Designing a minibinder for a bacterial peptidyl-prolyl cis-trans isomerase

A phenylalanine on a loop, with acidic residues and small nonpolar patches around it, is the landmark of this site on a bacterial peptidyl-prolyl cis-trans isomerase. The binder is an 80-residue minibinder. Every structure and binding effect described here is computed, and none is measured.

Target sequence: MDNPMVLLETPEGEILIELFPDKAPKTVENFLQYVDSEFYDGTLFHRVIKGFMIQTGGVTFSMEEKETRDPIENEAGNGLKNTEGTVAMGRLPDPHSATSQFFINVADNPDLDHTGEEDENFGYCVFGEVIDGMDVAVKISKSKTKSYQGFDDVPVDPVSVITARRFE

Starting binder: MSERERLIEEVRRMIDELREMANEIVEEGGPNRRVAERILDYLNYQNPRIPEMSEERLRAMGRELERLAELLEELREEDQ

Computed backbone of the complex, before any changes:
Amino acid sequence: MDNPMVLLETPEGEILIELFPDKAPKTVENFLQYVDSEFYDGTLFHRVIKGFMIQTGGVTFSMEEKETRDPIENEAGNGLKNTEGTVAMGRLPDPHSATSQFFINVADNPDLDHTGEEDENFGYCVFGEVIDGMDVAVKISKSKTKSYQGFDDVPVDPVSVITARRFE
Amino acid sequence: MSERERLIEEVRRMIDELREMANEIVEEGGPNRRVAERILDYLNYQNPRIPEMSEERLRAMGRELERLAELLEELREEDQ
Repeated sequence: MDNPMVLLETPEGEILIELFPDKAPKTVENFLQYVDSEFYDGTLFHRVIKGFMIQTGGVTFSMEEKETRDPIENEAGNGLKNTEGTVAMGRLPDPHSATSQFFINVADNPDLDHTGEEDENFGYCVFGEVIDGMDVAVKISKSKTKSYQGFDDVPVDPVSVITARRFE
Repeated sequence: MSERERLIEEVRRMIDELREMANEIVEEGGPNRRVAERILDYLNYQNPRIPEMSEERLRAMGRELERLAELLEELREEDQ
């Protein structure tokens, strides 16, 4: 059985992501639960930093966080690195606080990698990779941004996930 | 009328109302025009999918649309 794939539709185009259940089984299961419930529809790329990453999967047009399922264990120790095109879980400072938010690396970001078990070294769990539409992700990363309603790095012209669906 | 059919009709009504509100903001051309355009795009993408949504999805959509209505009212007030 091939790895699962998820297609993100955005106003800027489509992004196709391959998931790695062998490396991040709990993370992929969690992500697919959100995909299968259509949770990501209408969430924004609410935090976008040129040369770094684009983040989505939790914040609505009202700039409010959607109610999520319980947090999951951080699988960042799985050997995958935060390199350009990889997909990783967003989280709070607690390493084991990821729920729905995820980001796409638009550069190599070794500072995000797992280097130890202490909170500051735990890193961010890579669980997938963009296999088509990286040019769309890069375009989104170049959006003009502002501080807005307590958020930094918010695209001035909102960019949403229109749908996120399993791709066959 | 089934519960699902009731939810579909409710969501359709809400979407129609919100599209009208968003269009008013767009037509006025104020600072919130772009946000209203993006909301309108989202509503237009979802509208043809409503009859195929599960009851669970329809209930979630209804809550989302209530929040969008509050937002659109605030944006309209800000632009006036």

The binder meets the target with its second and third helices. Binder residues R38, I39, Y42 and L71 lie against the landmark phenylalanine, target F61, while binder R38, R57, E64 and R67 form salt bridges with target D157, E38, K66 and E64, respectively. Each design is made from and compared with the reference, the best design up to that point.

1. Problem: Is the R57I, M61R variant predicted to weaken or strengthen the association of the binder with the target? Solution: It strengthens it. Both changes lie on helix 3. Binder R57 forms a salt bridge with target E38, whereas isoleucine rests against target S37 and E38. Binder M61 has no lasting contact, but arginine there pairs with target E38 and D41 and donates a hydrogen bond to the E38 backbone. The positive charge seems better placed for this acidic patch at position 61, although neither change can be credited alone. This design becomes the reference.

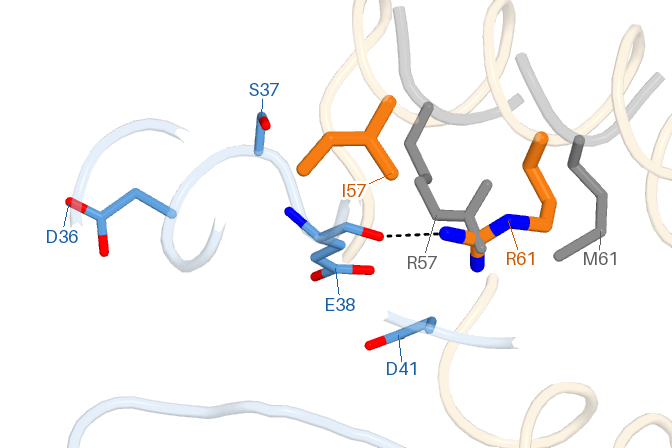
R57I and M61R beside target S37, E38 and D41, with old side chains in gray, new ones in orange and target residues in blue. In every panel, a dashed line is a polar contact in that particular model; some don't hold up in repeat predictions, and the text doesn't count them.

2. Problem: In what direction, if any, would V35I with E64V move predicted binding? Solution: Sharply downward. In the reference, binder V35 on helix 2 only grazes target P158, while binder E64 on helix 3 lies against target K66 and forms a salt bridge with it. Valine cannot supply that negative charge, which is a plausible cause of the loss. However, the variant cannot be placed reliably on the target, so its contacts are unknown. The reference stays.

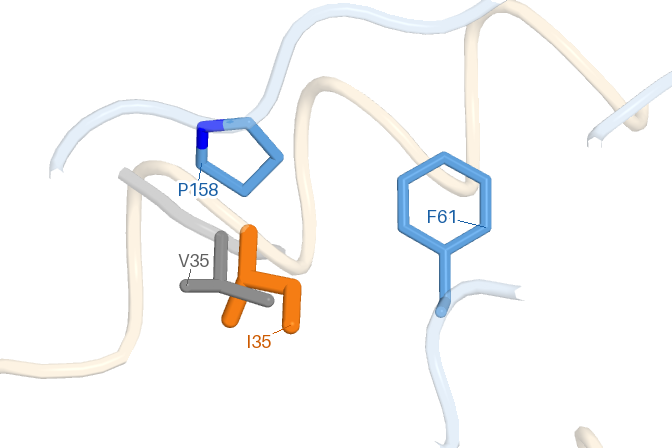
V35I with target F61 and P158.

3. Problem: Rate I39V, R67Y and L71S together for predicted binding: helps, hurts, or neutral? Solution: Hurts, and badly. Binder I39 on helix 2 and L71 on helix 3 both touch target F61 in the reference, with L71 also meeting target S62, and binder R67 pairs with target E64. Shrinking the nonpolar side chains, one of them to a polar serine, probably leaves the phenyl ring poorly covered, and tyrosine removes the charge at position 67. No trustworthy arrangement of the complex emerges to check this reading, and the changes are dropped.

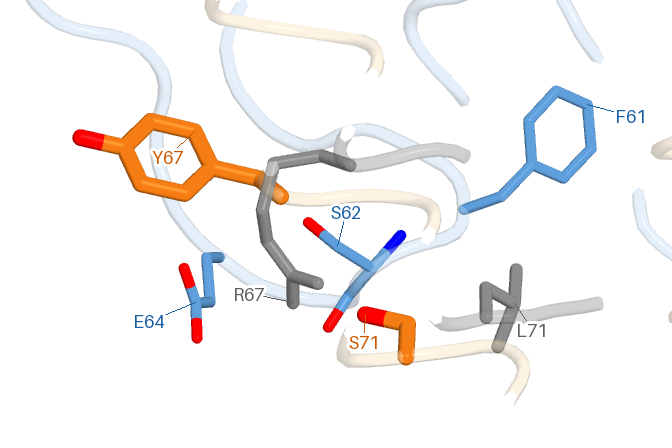
L71S and R67Y with target F61, S62 and E64.

4. Problem: Would you classify the I39S, Y45L, E64K variant as affinity-enhancing, affinity-reducing, or neutral in the prediction? Solution: Strongly affinity-reducing. In the reference, binder I39 contacts target F61, and binder Y45, also on helix 2, hydrogen-bonds to target E9 while lying against I162 and T163. Serine offers little nonpolar surface, and leucine has no hydroxyl. E64K puts a positive charge where the binder faces target K66. Any of these could contribute, but the variant's position on the target is uncertain. The reference is unchanged.

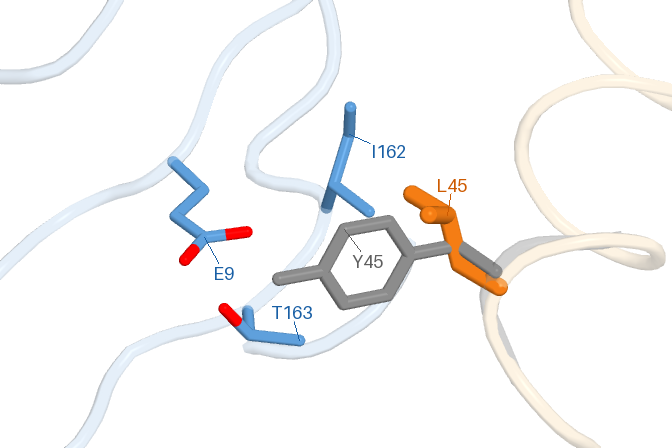
Y45L with target E9, I162 and T163, the variant superimposed on the reference pose.

5. Problem: Does L71F weaken or strengthen the modelled association? Solution: It strengthens it. On helix 3, phenylalanine touches the same target residues as leucine, F61 and S62. With no new partner, the likely explanation is a better fit: a broad aromatic ring can cover more of the loop and interact favorably with the ring of target F61. Binder F71 is carried forward in the new reference.

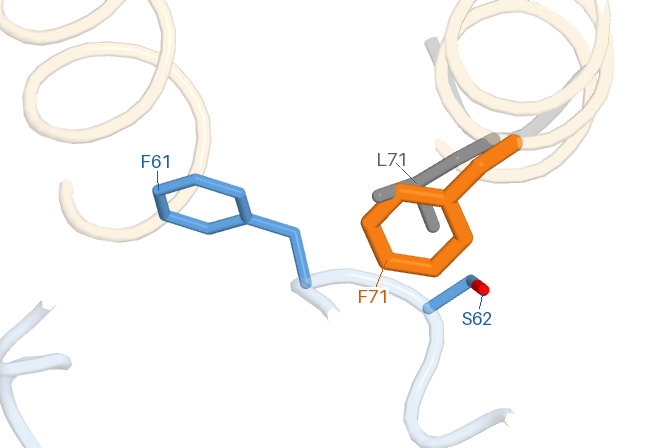
L71F with target F61 and S62.

6. Problem: In what direction, if any, would R38A, D41I and N47R move computed binding? Solution: Upward. All three lie on helix 2. Binder A38 gives up the arginine's salt bridge to target D157, but keeps contact with target P158 and adds F61. Binder D41 has no regular partner, whereas I41 meets target P11. Position 47 makes no persistent contact either way. Elsewhere, binder R34, R61 and L68 settle against target V156, D41 and F61, respectively, while binder Y45 loses its hydrogen bond to target E9 and its contact with T163, and binder R61 loses its salt bridge to target E38. Added nonpolar contact may outweigh the polar losses, though each change's share is unknown. All three enter the reference.

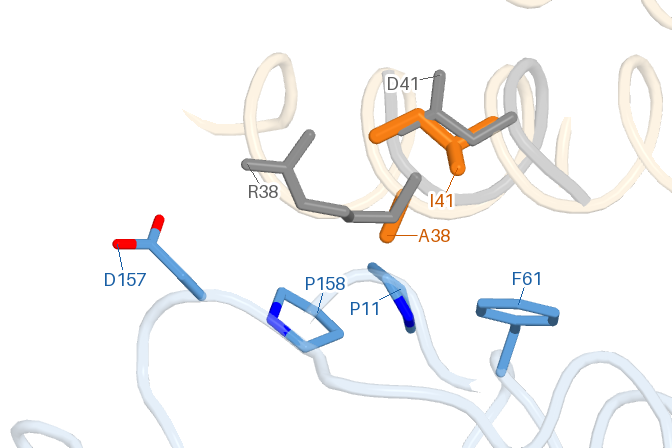
R38A and D41I with target P11, F61, D157 and P158.

7. Problem: Rate the predicted effect of V35I with A38G: helps, hurts, or neutral? Solution: Neutral. On helix 2, binder V35 touches target P158, while isoleucine touches target Y148 instead. Glycine lacks the methyl group that binder A38 sets against target F61 and P158, and only brushes F61. Binder L68 also loses F61. These contacts may be minor, or the gain may offset the losses. The tolerance of V35I here casts more suspicion on E64V in design 2, although the backgrounds differ. The reference stays.

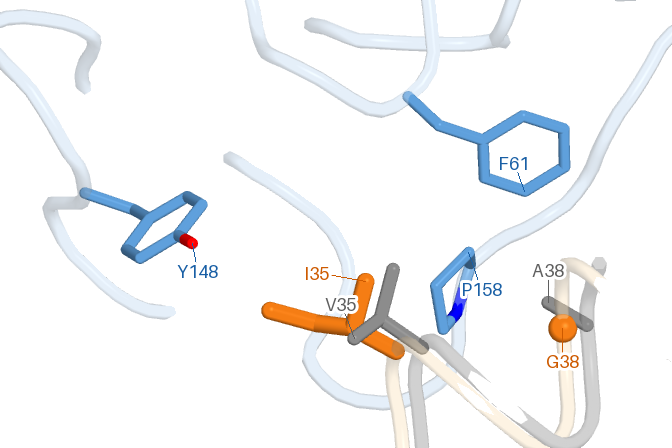
V35I and A38G with target F61, Y148 and P158.

8. Problem: Is F71I expected to be affinity-enhancing, affinity-reducing, or neutral? Solution: Affinity-reducing, by a wide margin. Isoleucine on helix 3 still touches target S62 but no longer reaches F61. Distant contacts shift too: binder I41 leaves target P11 and binder R61 loses its hydrogen bond to the target E38 backbone, although binder Y45 regains its hydrogen bond to target E9. Since isoleucine is also hydrophobic, reach and shape appear to matter at position 71. The reference keeps phenylalanine.

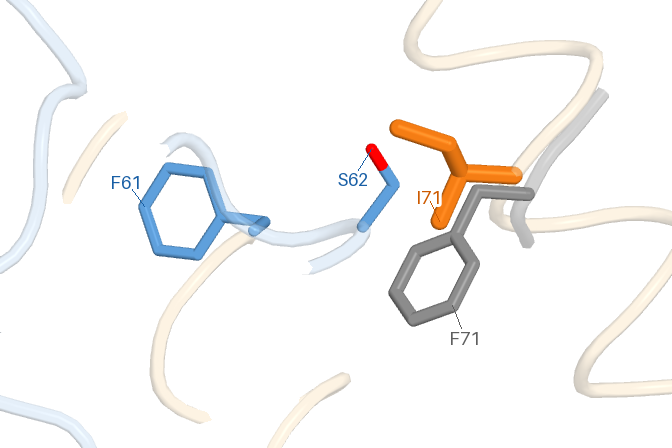
F71I with target F61 and S62.

9. Problem: Does I39L weaken or strengthen the predicted association? Solution: It does neither. Leucine on helix 2 rests against target F61 just as isoleucine does, and the loss of some contact between binder R61 and target D41 has no evident cost. Position 39 seems to accept either branching pattern in a nonpolar side chain of this size. The reference retains I39.

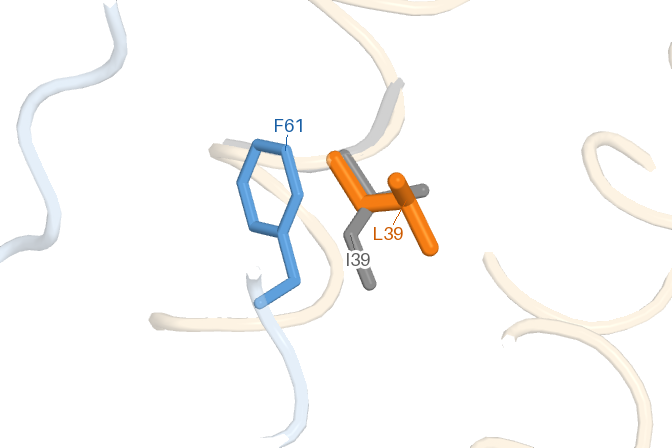
I39L with target F61.

10. Problem: In what direction, if any, would A38L move modelled binding? Solution: No direction; it stays about where it is. Leucine keeps alanine's contacts with target F61 and P158 and extends from helix 2 to target P11, V159 and S160. Its neighbors adjust: binder I41 moves from target P11 to I162 and binder Y45 gains a hydrogen bond to target E9, while binder Y42 loses target I162 and binder R34 loses target V156. The larger side chain may simply redistribute contact along the helix. A38 stays in the reference.

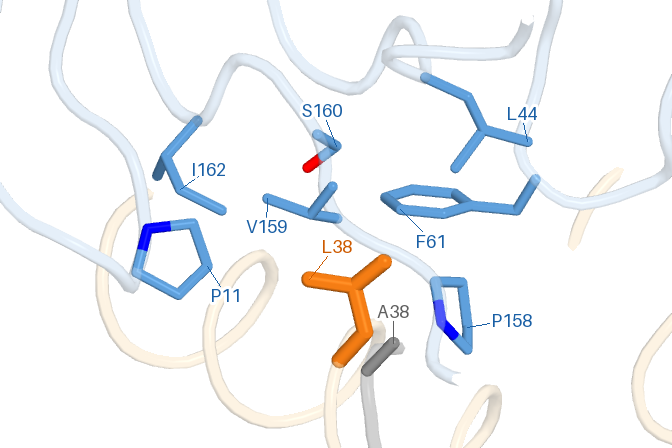
A38L with target P11, F61, P158, V159 and S160.

11. Problem: Rate Y42N for predicted binding: helps, hurts, or neutral? Solution: Hurts greatly. From helix 2, binder Y42 spans target D41, G42, F61 and I162. Asparagine keeps only F61 among these and adds a hydrogen bond to target S160. Other losses include the hydrogen bond from binder Q46 to target D41 and the contact of binder I41 with target P11. A small polar side chain apparently cannot replace a ring that bridges separate parts of the site, even with a new hydrogen bond. The reference keeps Y42.

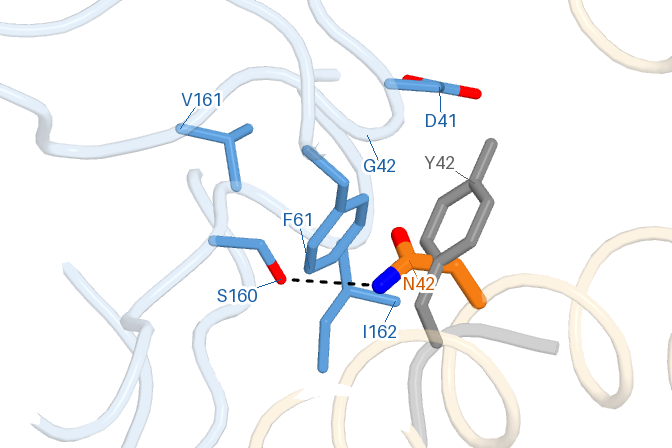
Y42N with target D41, G42, F61, S160 and I162.

12. Problem: How would you classify the computed effect of I39S, I57S and F71M: affinity-enhancing, affinity-reducing, or neutral? Solution: Strongly affinity-reducing. Binder S39 scarcely reaches target F61, on which isoleucine rests. Binder S57 exchanges isoleucine's fit against target S37 and E38 for a hydrogen bond to E38, and binder R61 loses its bond to that residue's backbone. Binder M71 still touches target F61 and S62, but has no ring. Reduced nonpolar packing is a reasonable explanation, though it cannot be assigned to one change. None is kept.

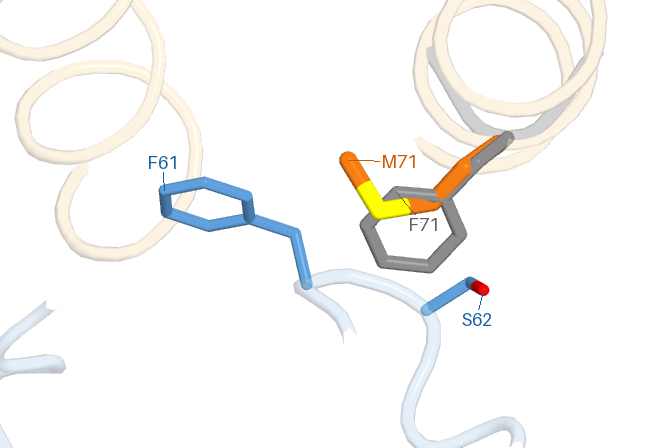
F71M with target F61 and S62.

13. Problem: Is R61K expected to weaken or strengthen the association? Solution: It does neither. Lysine on helix 3 preserves the salt bridge with target D41, but lacks arginine's close fit against that residue and its hydrogen bond to the target E38 backbone. Positive charge thus seems to be the main requirement here. The salt bridge between binder E64 and target K66 also disappears without a clear penalty, so losing it may not fully explain design 2. The reference retains R61.

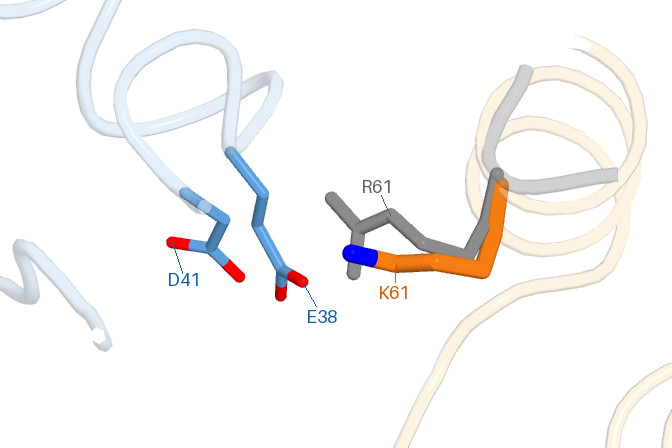
R61K with target E38 and D41.

14. Problem: In what direction, if any, would Y42K, R49H and F71W move predicted binding? Solution: Steeply downward. In the reference, binder Y42 and F71 both contact target F61, and binder R49 on helix 2 pairs with target E9 and touches T163. Lysine removes the ring at position 42, histidine is shorter than arginine and mostly uncharged, and tryptophan may be too bulky at position 71. These remain guesses, because the variant has no dependable bound structure and tryptophan is not tested alone. The reference stands.

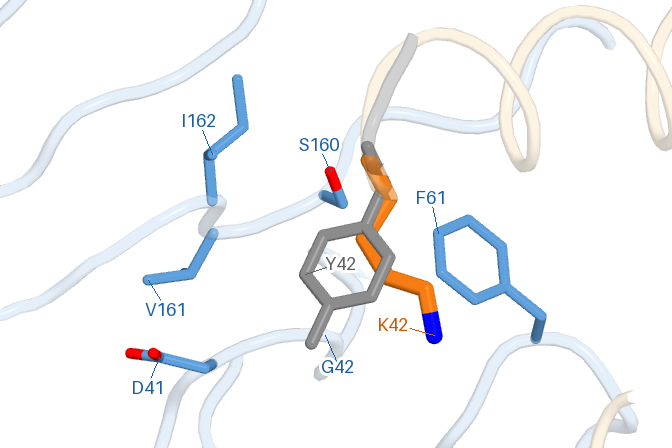
Y42K with target D41, G42, F61 and I162, the variant superimposed on the reference pose.

15. Problem: Rate the modelled effect of R67Q: helps, hurts, or neutral? Solution: Neutral. Binder R67 on helix 3 forms a salt bridge with target E64 in the starting design, but only skims it in the current reference. Glutamine makes no lasting contact, so there is probably little to lose or gain. The reference keeps R67.

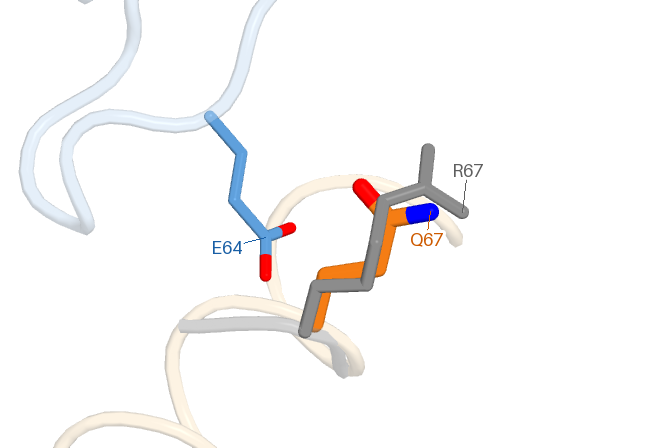
R67Q with target E64.

16. Problem: Is the I57K, E64I variant predicted to be affinity-enhancing, affinity-reducing, or neutral? Solution: Affinity-reducing, and heavily so. On helix 3, binder K57 touches target E38 but loses isoleucine's contact with S37. Binder I64 gives up the salt bridge to target K66 and lies against target D41, which in turn loses its contact with binder Y42 and its hydrogen bond with binder Q46. A nonpolar group beside that carboxylate may disturb its partners, but the effects of the two changes cannot be separated. Neither is kept.

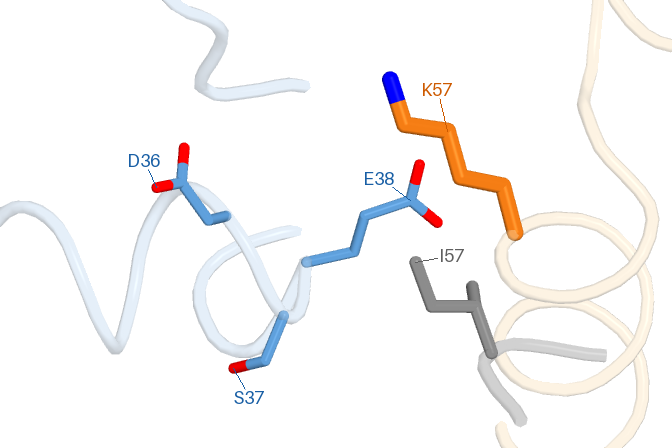
I57K with target D36, S37 and E38.

The best design overall is design 6, which carries R38A, D41I, N47R, R57I, M61R and L71F. It is predicted to bind far better than the starting binder, and its interface is modelled with confidence.

Final binder: MSERERLIEEVRRMIDELREMANEIVEEGGPNRRVAEAILIYLNYQRPRIPEMSEEILRARGRELERLAEFLEELREEDQ

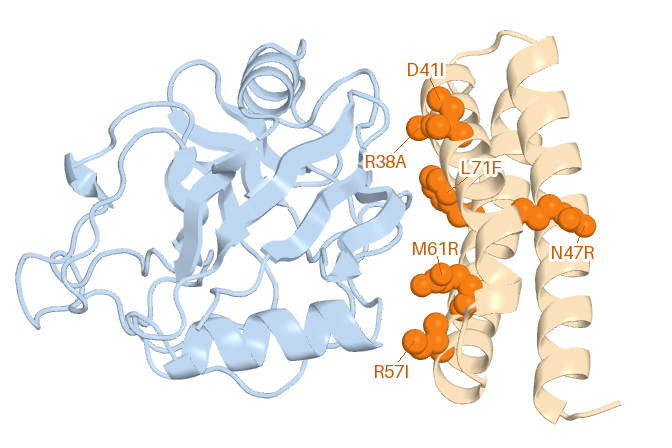
The whole final complex, with the target in pale blue, the binder in pale orange and the side chains that differ from the start as orange spheres.

What does this target want from a binder? The predictions favor a nonpolar enclosure around target F61: phenylalanine at binder position 71, tyrosine at 42, and isoleucine or leucine at 39, with L68 alongside. They also favor arginine or lysine at binder position 61, facing target D41. Isoleucines at binder positions 57 and 41, against target S37 and E38 and against target P11 respectively, belong to favorable combinations but are not tested alone. Binder Y45, R49 and E64 are worth keeping, since every design that replaces one fares far worse, though always with other changes present. Binder positions 35, 38 and 67 are more forgiving, and extra bulk at 38 brings no predicted gain. The predictions most clearly disfavor trading the binder's rings for asparagine at 42 or isoleucine at 71 and, less certainly, putting serine at 39, 57 or 71.